Mutating a minibinder against 6-carboxy-5,6,7,8-tetrahydropterin synthase

The target was 6-carboxy-5,6,7,8-tetrahydropterin synthase from Alphaproteobacteria.

Target sequence: MVETFKEFTFEAAHQLPPFSGLHGHSFRVSVHLVGAPDPVFGWPANLYEVEKRIEIVRKTLDHTYLNDIEGLSVPSIENIARWIWEQMEDHFPQLDRVAVARGADGQAEGTVYRGRLVN

Starting binder sequence: GLSLEEIDKALAVMEELTDEVFERGYPGDANFVVVRVGNRLLRRKVDEAKKNGGDVDELGKELREIKKAALDYFRENDRYVYEKIKKVV

Co-folded model of the target and the binder:
């Protein structure tokens, strides 16, 4: 088995009432794919197709108010990770996890989503 | 306090100035995104208040909060825009 990841960032604003008003973050995202290595390229999935899909997802999130995005009315980092998973899942059966983080060194927080949450 | 018309006009200036910055080459900065999103959210509330009424004092408070966020960002990032936003009511 081989694991490959692709990282991207986006900047967005969100609210989490009653806990927070409007703020913005630079979010760091890591998308991990796991699968049998391609006999020629060694990759677990076609990474050019992964990059194309990631760019669609990034453009949907970047420079936005996340609360307006369908499925992100409560845009915690956990729900953002789940939402990104959902945008990728049907395109890549090799999708292993999505990690989302924000914050500076020593103050950062992040989450890893490995599949659809139940309840 | 400010009237709804004064808030609407002030917000229009805020929108114009921040949209110009975006069109010239937006830097990847979450604090700028907050200013633009803040303007958009207040615009929704102002437009709703023009149709159906609303709490004009609360809208004025929100305008001041967005103005502060804009000043905090532009003080270090665009002196020309900073000086213009300072003059917004």
């Amino acid at each position: 088995m081989v694991e490959t990841f692709k990282e991207f960032t986006f900047e967005a604003a969100h609210q989490l009432p009653p806990f927070s008003g409007l703020h913005g973050h630079s979010f760091r995202v890591s998308v991990h794919l796991v699968g049998a290595p391609d006999p020629v390229f060694g990759w677990p999935a076609n990474l050019y197709e992964v990059e194309k899909r990631i760019e669609i997802v990034r453009k949907t999130l970047d420079h936005t108010y996340l609360n307006d995005i369908e499925g992100l009315s409560v845009p915690s980092i956990e729900n953002i990770a789940r939402w990104i998973w959902e945008q990728m899942e049907d395109h890549f059966p090799q999708l292993d996890r999505v990690a989302v983080a924000r914050g500076a060194d020593g103050q950062a927080e992040g989450t890893v989503y490995r599949g659809r949450l139940v309840n | 306090g400010l009237s709804l018309e004064e808030i609407d006009k002030a917000l229009a200036v805020m929108e114009e100035l921040t949209d110009e910055v975006f069109e010239r080459g937006y830097p990847g900065d979450a604090n700028f995104v907050v200013v633009r999103v803040g303007n958009r959210l207040l615009r929704r509330k102002v437009d709703e208040a023009k149709k159906n009424g609303g709490d004009v004092d609360e809208l004025g408070k929100e305008l001041r909060e967005i103005k502060k966020a804009a000043l905090d960002y532009f003080r270090e990032n665009d002196r020309y825009v900073y000086e213009k936003i300072k003059k917004v009511v």

All structures and binding effects described here were computed, and none was measured.

The first variant combined R40L and R44K, and the predicted effect on binding was a reduction. In the binder's second helix, Arg40 had grazed target Thr64 and Tyr65, whereas Leu40 made no lasting contact. Lys44 preserved the salt bridge to target Asp68, but binder Tyr26 lost its hydrogen bond to target His63. Neither mutation could be blamed alone, and the starting design remained the parent sequence.

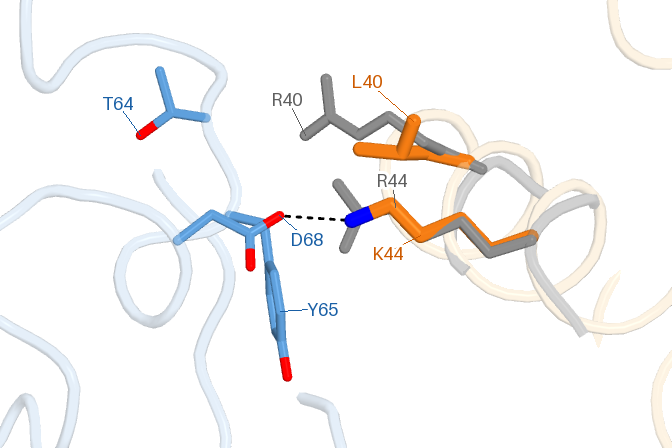
R40L and R44K beside target Thr64, Tyr65 and Asp68, with old side chains in gray, new ones in orange and target residues in blue. Throughout, dashed lines are the polar contacts of just the one model drawn; the text follows the consensus of the predictions, so the two can differ.

L41M seemed, in the model, to hurt binding. Methionine lay against target Leu22 and Tyr65 as leucine had, and binder Val37 added a contact with target Thr64. The contacts did not explain the loss, although a flexible methionine may cost more to hold in place.

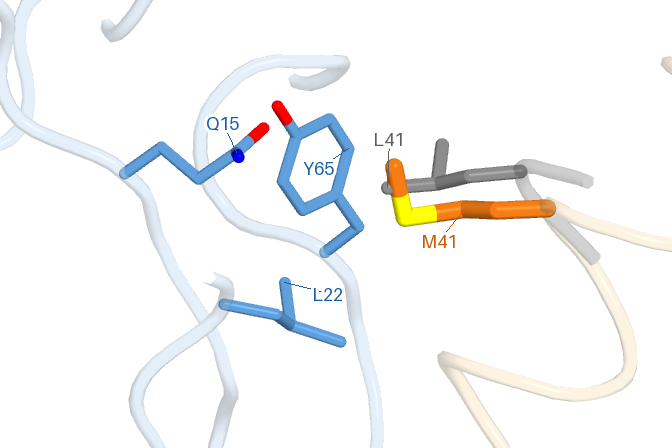
L41M with target Gln15, Leu22 and Tyr65.

With Y26I, D29R and R44Y present, predicted binding was diminished. In the binder's loop, Ile26 gave up both packing and hydrogen bonding to target His63, while position 29 still only brushed target Glu11. Tyr44 lost the salt bridge to target Asp68. A new backbone hydrogen bond between binder Ala30 and target Glu11 apparently did not compensate.

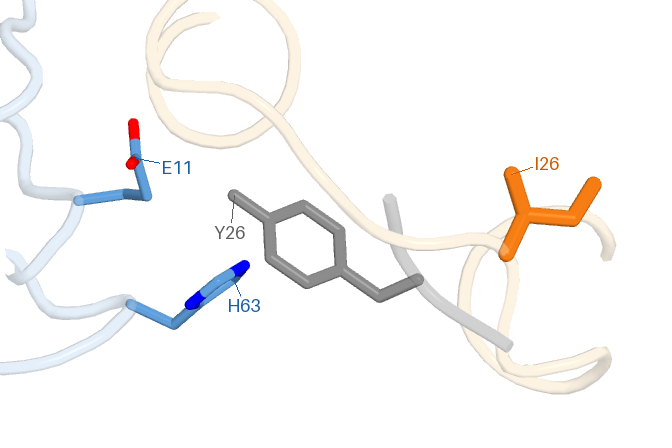
Y26I with target Glu11 and His63.

The computed effect of G38A and R40M, judged against the parent sequence, was improved binding. Met40 settled against target Tyr65, which arginine had only skimmed, and Ala38, like glycine, scarcely reached target Leu22. Binder Phe32 gained packing against target His63, while binder Tyr26 lost its hydrogen bond there. Methionine may suit the aromatic ring, and alanine may steady the second helix, but their contributions were not separated. Both were carried forward.

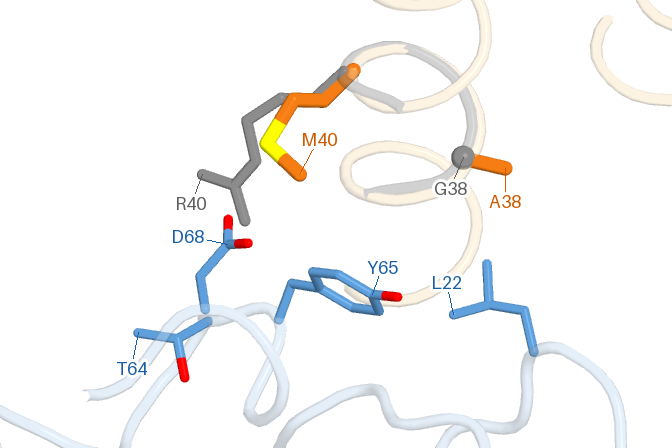
G38A and R40M with target Leu22, Thr64, Tyr65 and Asp68.

K86E looked neutral for binding in the prediction. Neither residue at this site in the binder's fourth helix held a contact with the target, which probably made the charge reversal unimportant. The mutation was not retained.

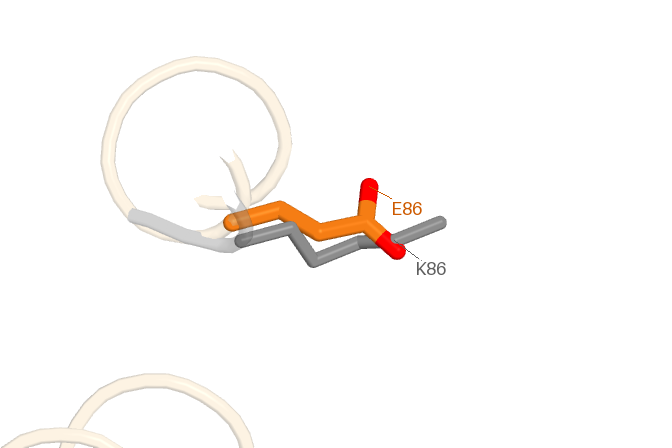
K86E, with no target residue near enough to draw.

In the presence of F22R, P27R and Y80F, modelled binding weakened. Arg22, in the binder's first helix, kept phenylalanine's contact with target His63, and position 80 stayed out of the interface. In the loop, Arg27 replaced a marginal proline contact with a salt bridge to target Asp62, but also approached target Arg58. Repulsion may have offset both that bridge and a new backbone hydrogen bond between binder Gly28 and target Glu11.

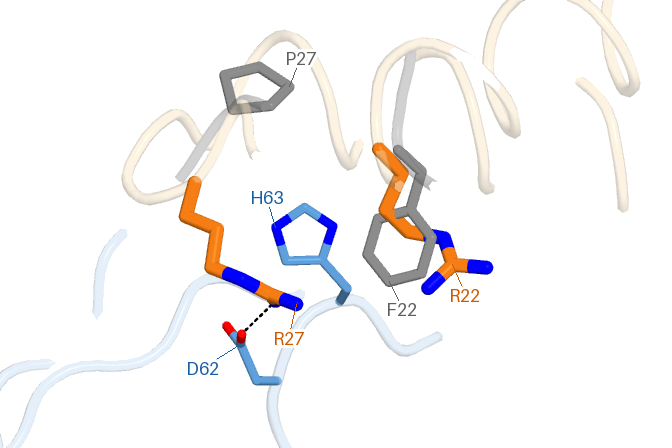
F22R and P27R with target Asp62 and His63.

The predicted effect of L41F was a large reduction in binding. Leu41 had rested against target Leu22 and Tyr65, but the variant could not be placed reliably on the target, leaving its contacts unknown. Together with L41M, this suggested that the site preferred leucine's shape to other hydrophobic ones.

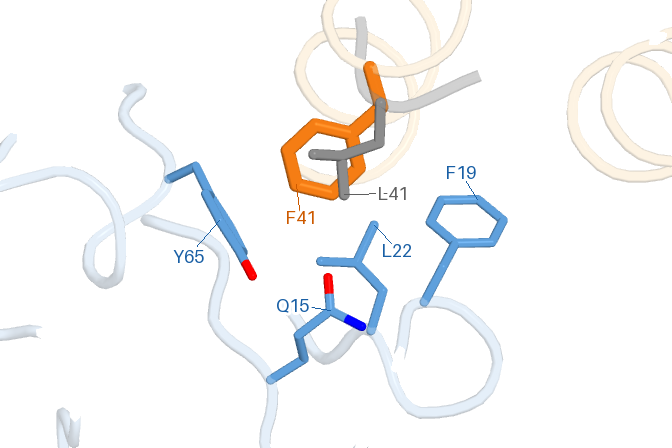
L41F with target Gln15, Phe19, Leu22 and Tyr65.

F22L, G28K and R36L together seemed to help computed binding. The binder's loop had hardly reached target Glu11 through Gly28, whereas Lys28 formed a salt bridge with it and a hydrogen bond to target Thr9. Leu22 touched target His63 less than phenylalanine had, and position 36 remained at the fringe of that histidine. All three mutations entered the parent sequence.

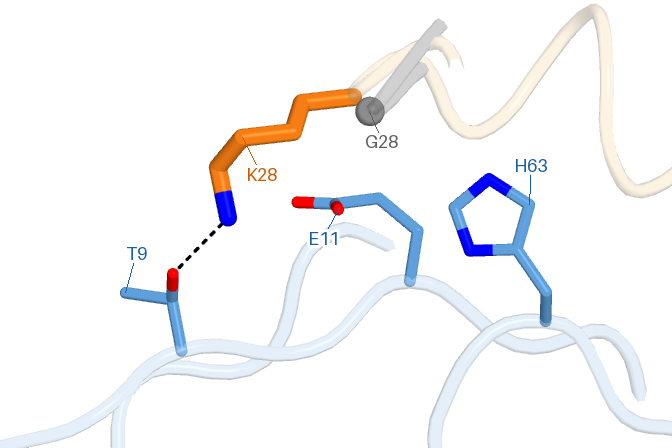
G28K with target Thr9, Glu11 and His63.

With the reversion K28G, predicted binding fell. Glycine lost the bonds to target Thr9 and Glu11, leaving only glancing contacts. Because binder Leu22 and Leu36 stayed in place, this variant isolated a contribution from the lysine.

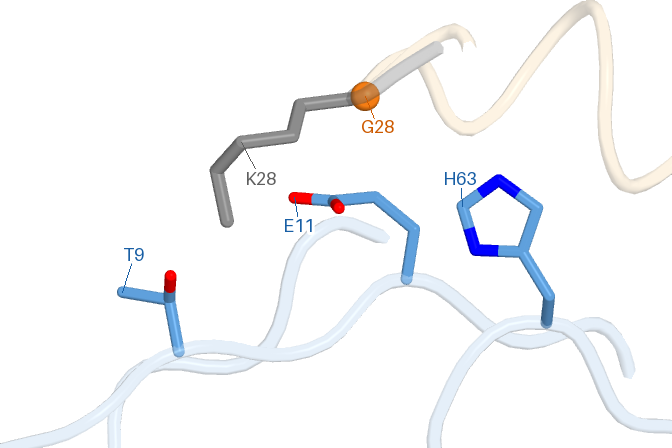
K28G with target Thr9, Glu11 and His63.

The modelled effect of V33I and R44N was a steep drop in binding. In the second helix, Ile33 met target Glu11, Ala12 and His63 just as valine had, but binder Phe32 lost its packing against that histidine. The short, neutral Asn44 made no bridge to target Asp68. Either the missing charge pair or the added bulk could have been responsible.

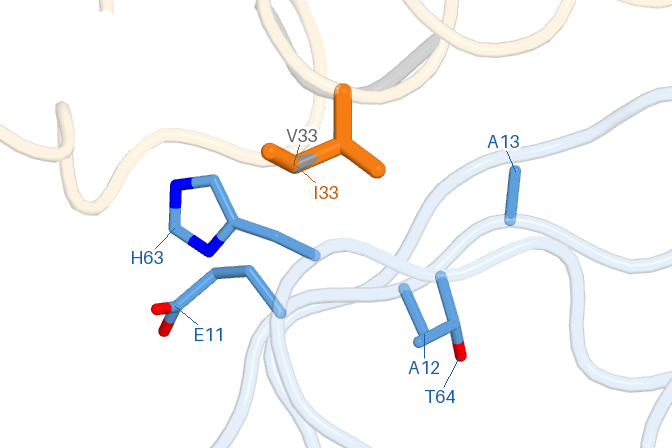
V33I with target Glu11, Ala12, Ala13, His63 and Thr64.

V37Y appeared to hurt predicted binding severely. Binder Val37 had nestled among target Ala13, Leu22 and Tyr65. Tyrosine exchanged target Leu22 for His63 and Thr64, and hydrogen bonded to the histidine's backbone. Binder Val34 picked up target Leu22, while binder Phe32 lost target His63. The large ring probably disturbed the surrounding fit by more than its new contacts repaid.

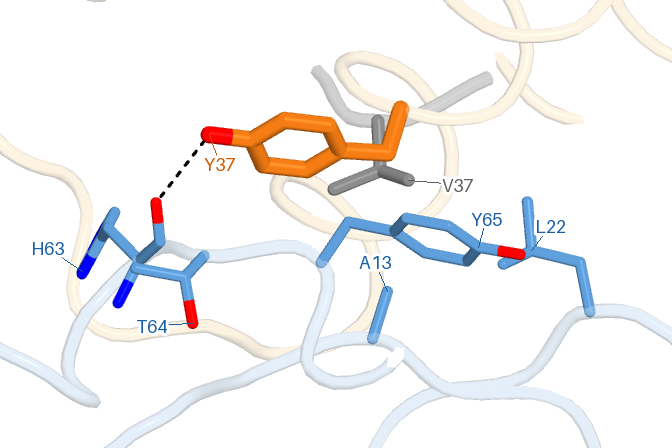
V37Y with target Ala13, Leu22, His63, Thr64 and Tyr65.

In the presence of V33I, V34A and R44Y, computed binding was greatly diminished. In the parent sequence, the two valines had covered target Glu11, Ala12, His63 and His23, and Arg44 had paired with target Asp68. The variant gave no trustworthy bound arrangement, so the loss could not be traced to particular contacts.

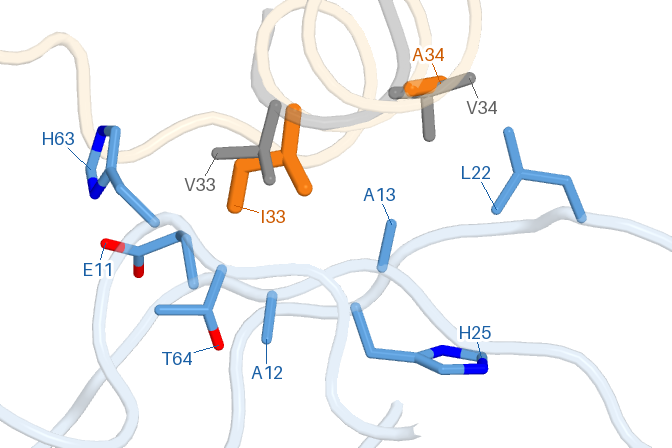
V33I and V34A laid onto the parent's pose, with target residues including Glu11, Ala12, Leu22 and His63.

The predicted effect of G25R on binding was an improvement, and the mutation was kept. Neither glycine nor arginine, at the end of the binder's first helix, made a stable target contact, so any benefit was presumably indirect, perhaps through the adjoining loop. In the new model, binder Tyr26 hydrogen bonded to target Asp62, and binder Pro27 made a backbone hydrogen bond with target His63. Binder Lys28 now lay near target Arg58, without its earlier salt bridge.

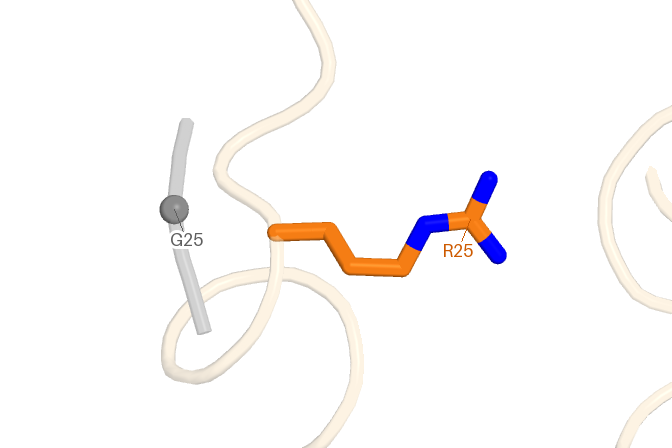
G25R, with no target residue near enough to draw.

L22M, V37T and M40F seemed to impair modelled binding. Met22 restored packing against target His63, and Thr37 kept valine's partners but brought a hydroxyl among largely nonpolar groups. Phe40 only skirted target Tyr65 and Asp68, losing methionine's close fit to the ring. Polarity at 37 or looser packing at 40 was a plausible cause.

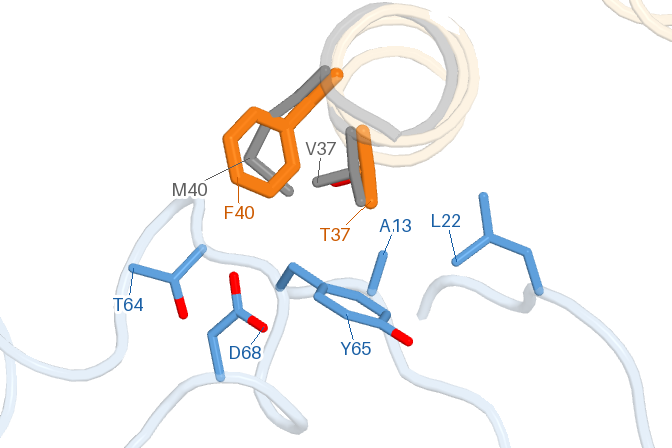
V37T and M40F with target Ala13, Leu22, Thr64, Tyr65 and Asp68.

With Y26E, K28H and A30P present, binding was predicted to decline. Glu26 still leaned on target His63 but replaced the hydrogen bond to target Asp62 with a meeting of negative charges. His28 hydrogen bonded to target Glu11, and Pro30 kept alanine's contacts with target Gly24 and His25. Repulsion, or proline's constraint on the second helix, may have outweighed the new bond.

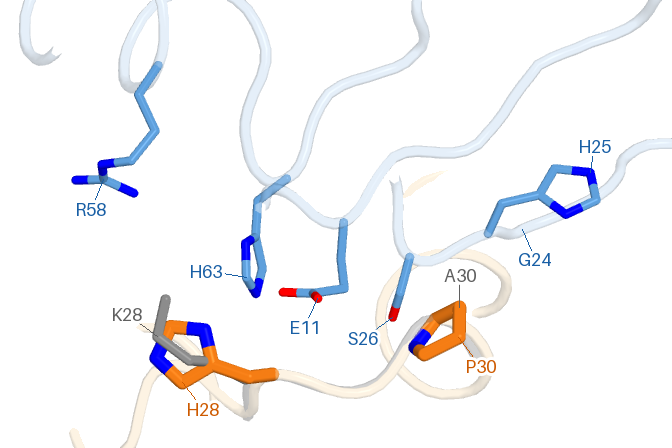
K28H and A30P with target Glu11, Gly24, His25, Ser26, Arg58 and His63.

The computed effect of Y26T and F32Q was a large loss of binding. Thr26 held neither target Asp62 nor His63, and Gln32 only grazed the histidine that phenylalanine had covered. The backbone hydrogen bond at binder Pro27 also disappeared. Removing both aromatic rings probably left target His63 poorly enclosed.

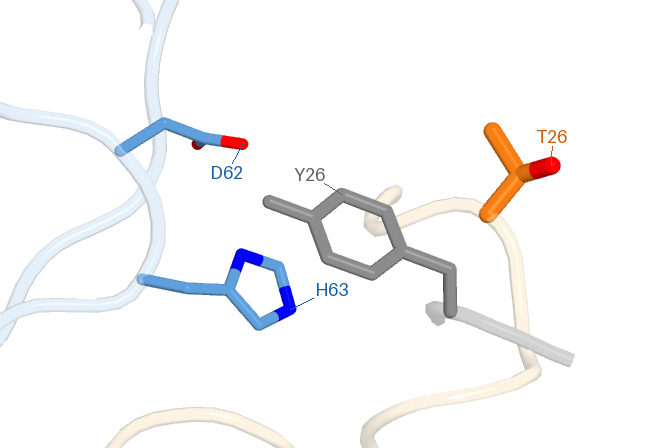
Y26T with target Asp62 and His63.

The best design overall carried F22L, G25R, G28K, R36L, G38A and R40M. It was predicted to bind far better than the starting design, with a confidently modelled interface.

Final binder sequence: GLSLEEIDKALAVMEELTDEVLERRYPKDANFVVVLVANMLLRRKVDEAKKNGGDVDELGKELREIKKAALDYFRENDRYVYEKIKKVV

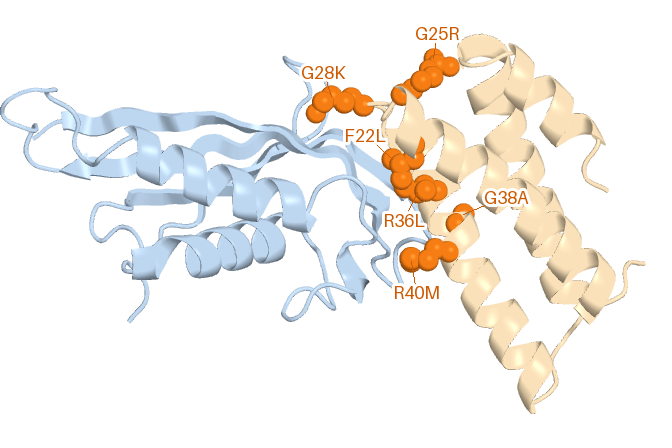
The final complex, with the target in pale blue, the binder in pale orange and side chains that differ from the start as orange spheres.

The predictions favored a binder whose second helix presented a closely fitted nonpolar face. Small side chains, Ala30, Val33 and Val34, lay against the target around Ala12 and His23 to His25, while binder Val37, Met40 and Leu41 covered the patch formed by target Leu22 and Tyr65. Aromatic binder residues at 26 and 32 flanked target His63, and binder Arg44 paired with target Asp68. Binder Arg25 and Lys28 each had support from a single mutation, although the arginine held no target contact and the lysine's partners varied between models.

The predictions disfavored tyrosine at binder position 37 and methionine or phenylalanine at 41. Every variant that replaced binder Tyr26, Phe32, Val33 or Arg44 also fared worse, though always with other mutations present. Overall, they favored preserving this fit over adding bulk or gaining a hydrogen bond at its expense.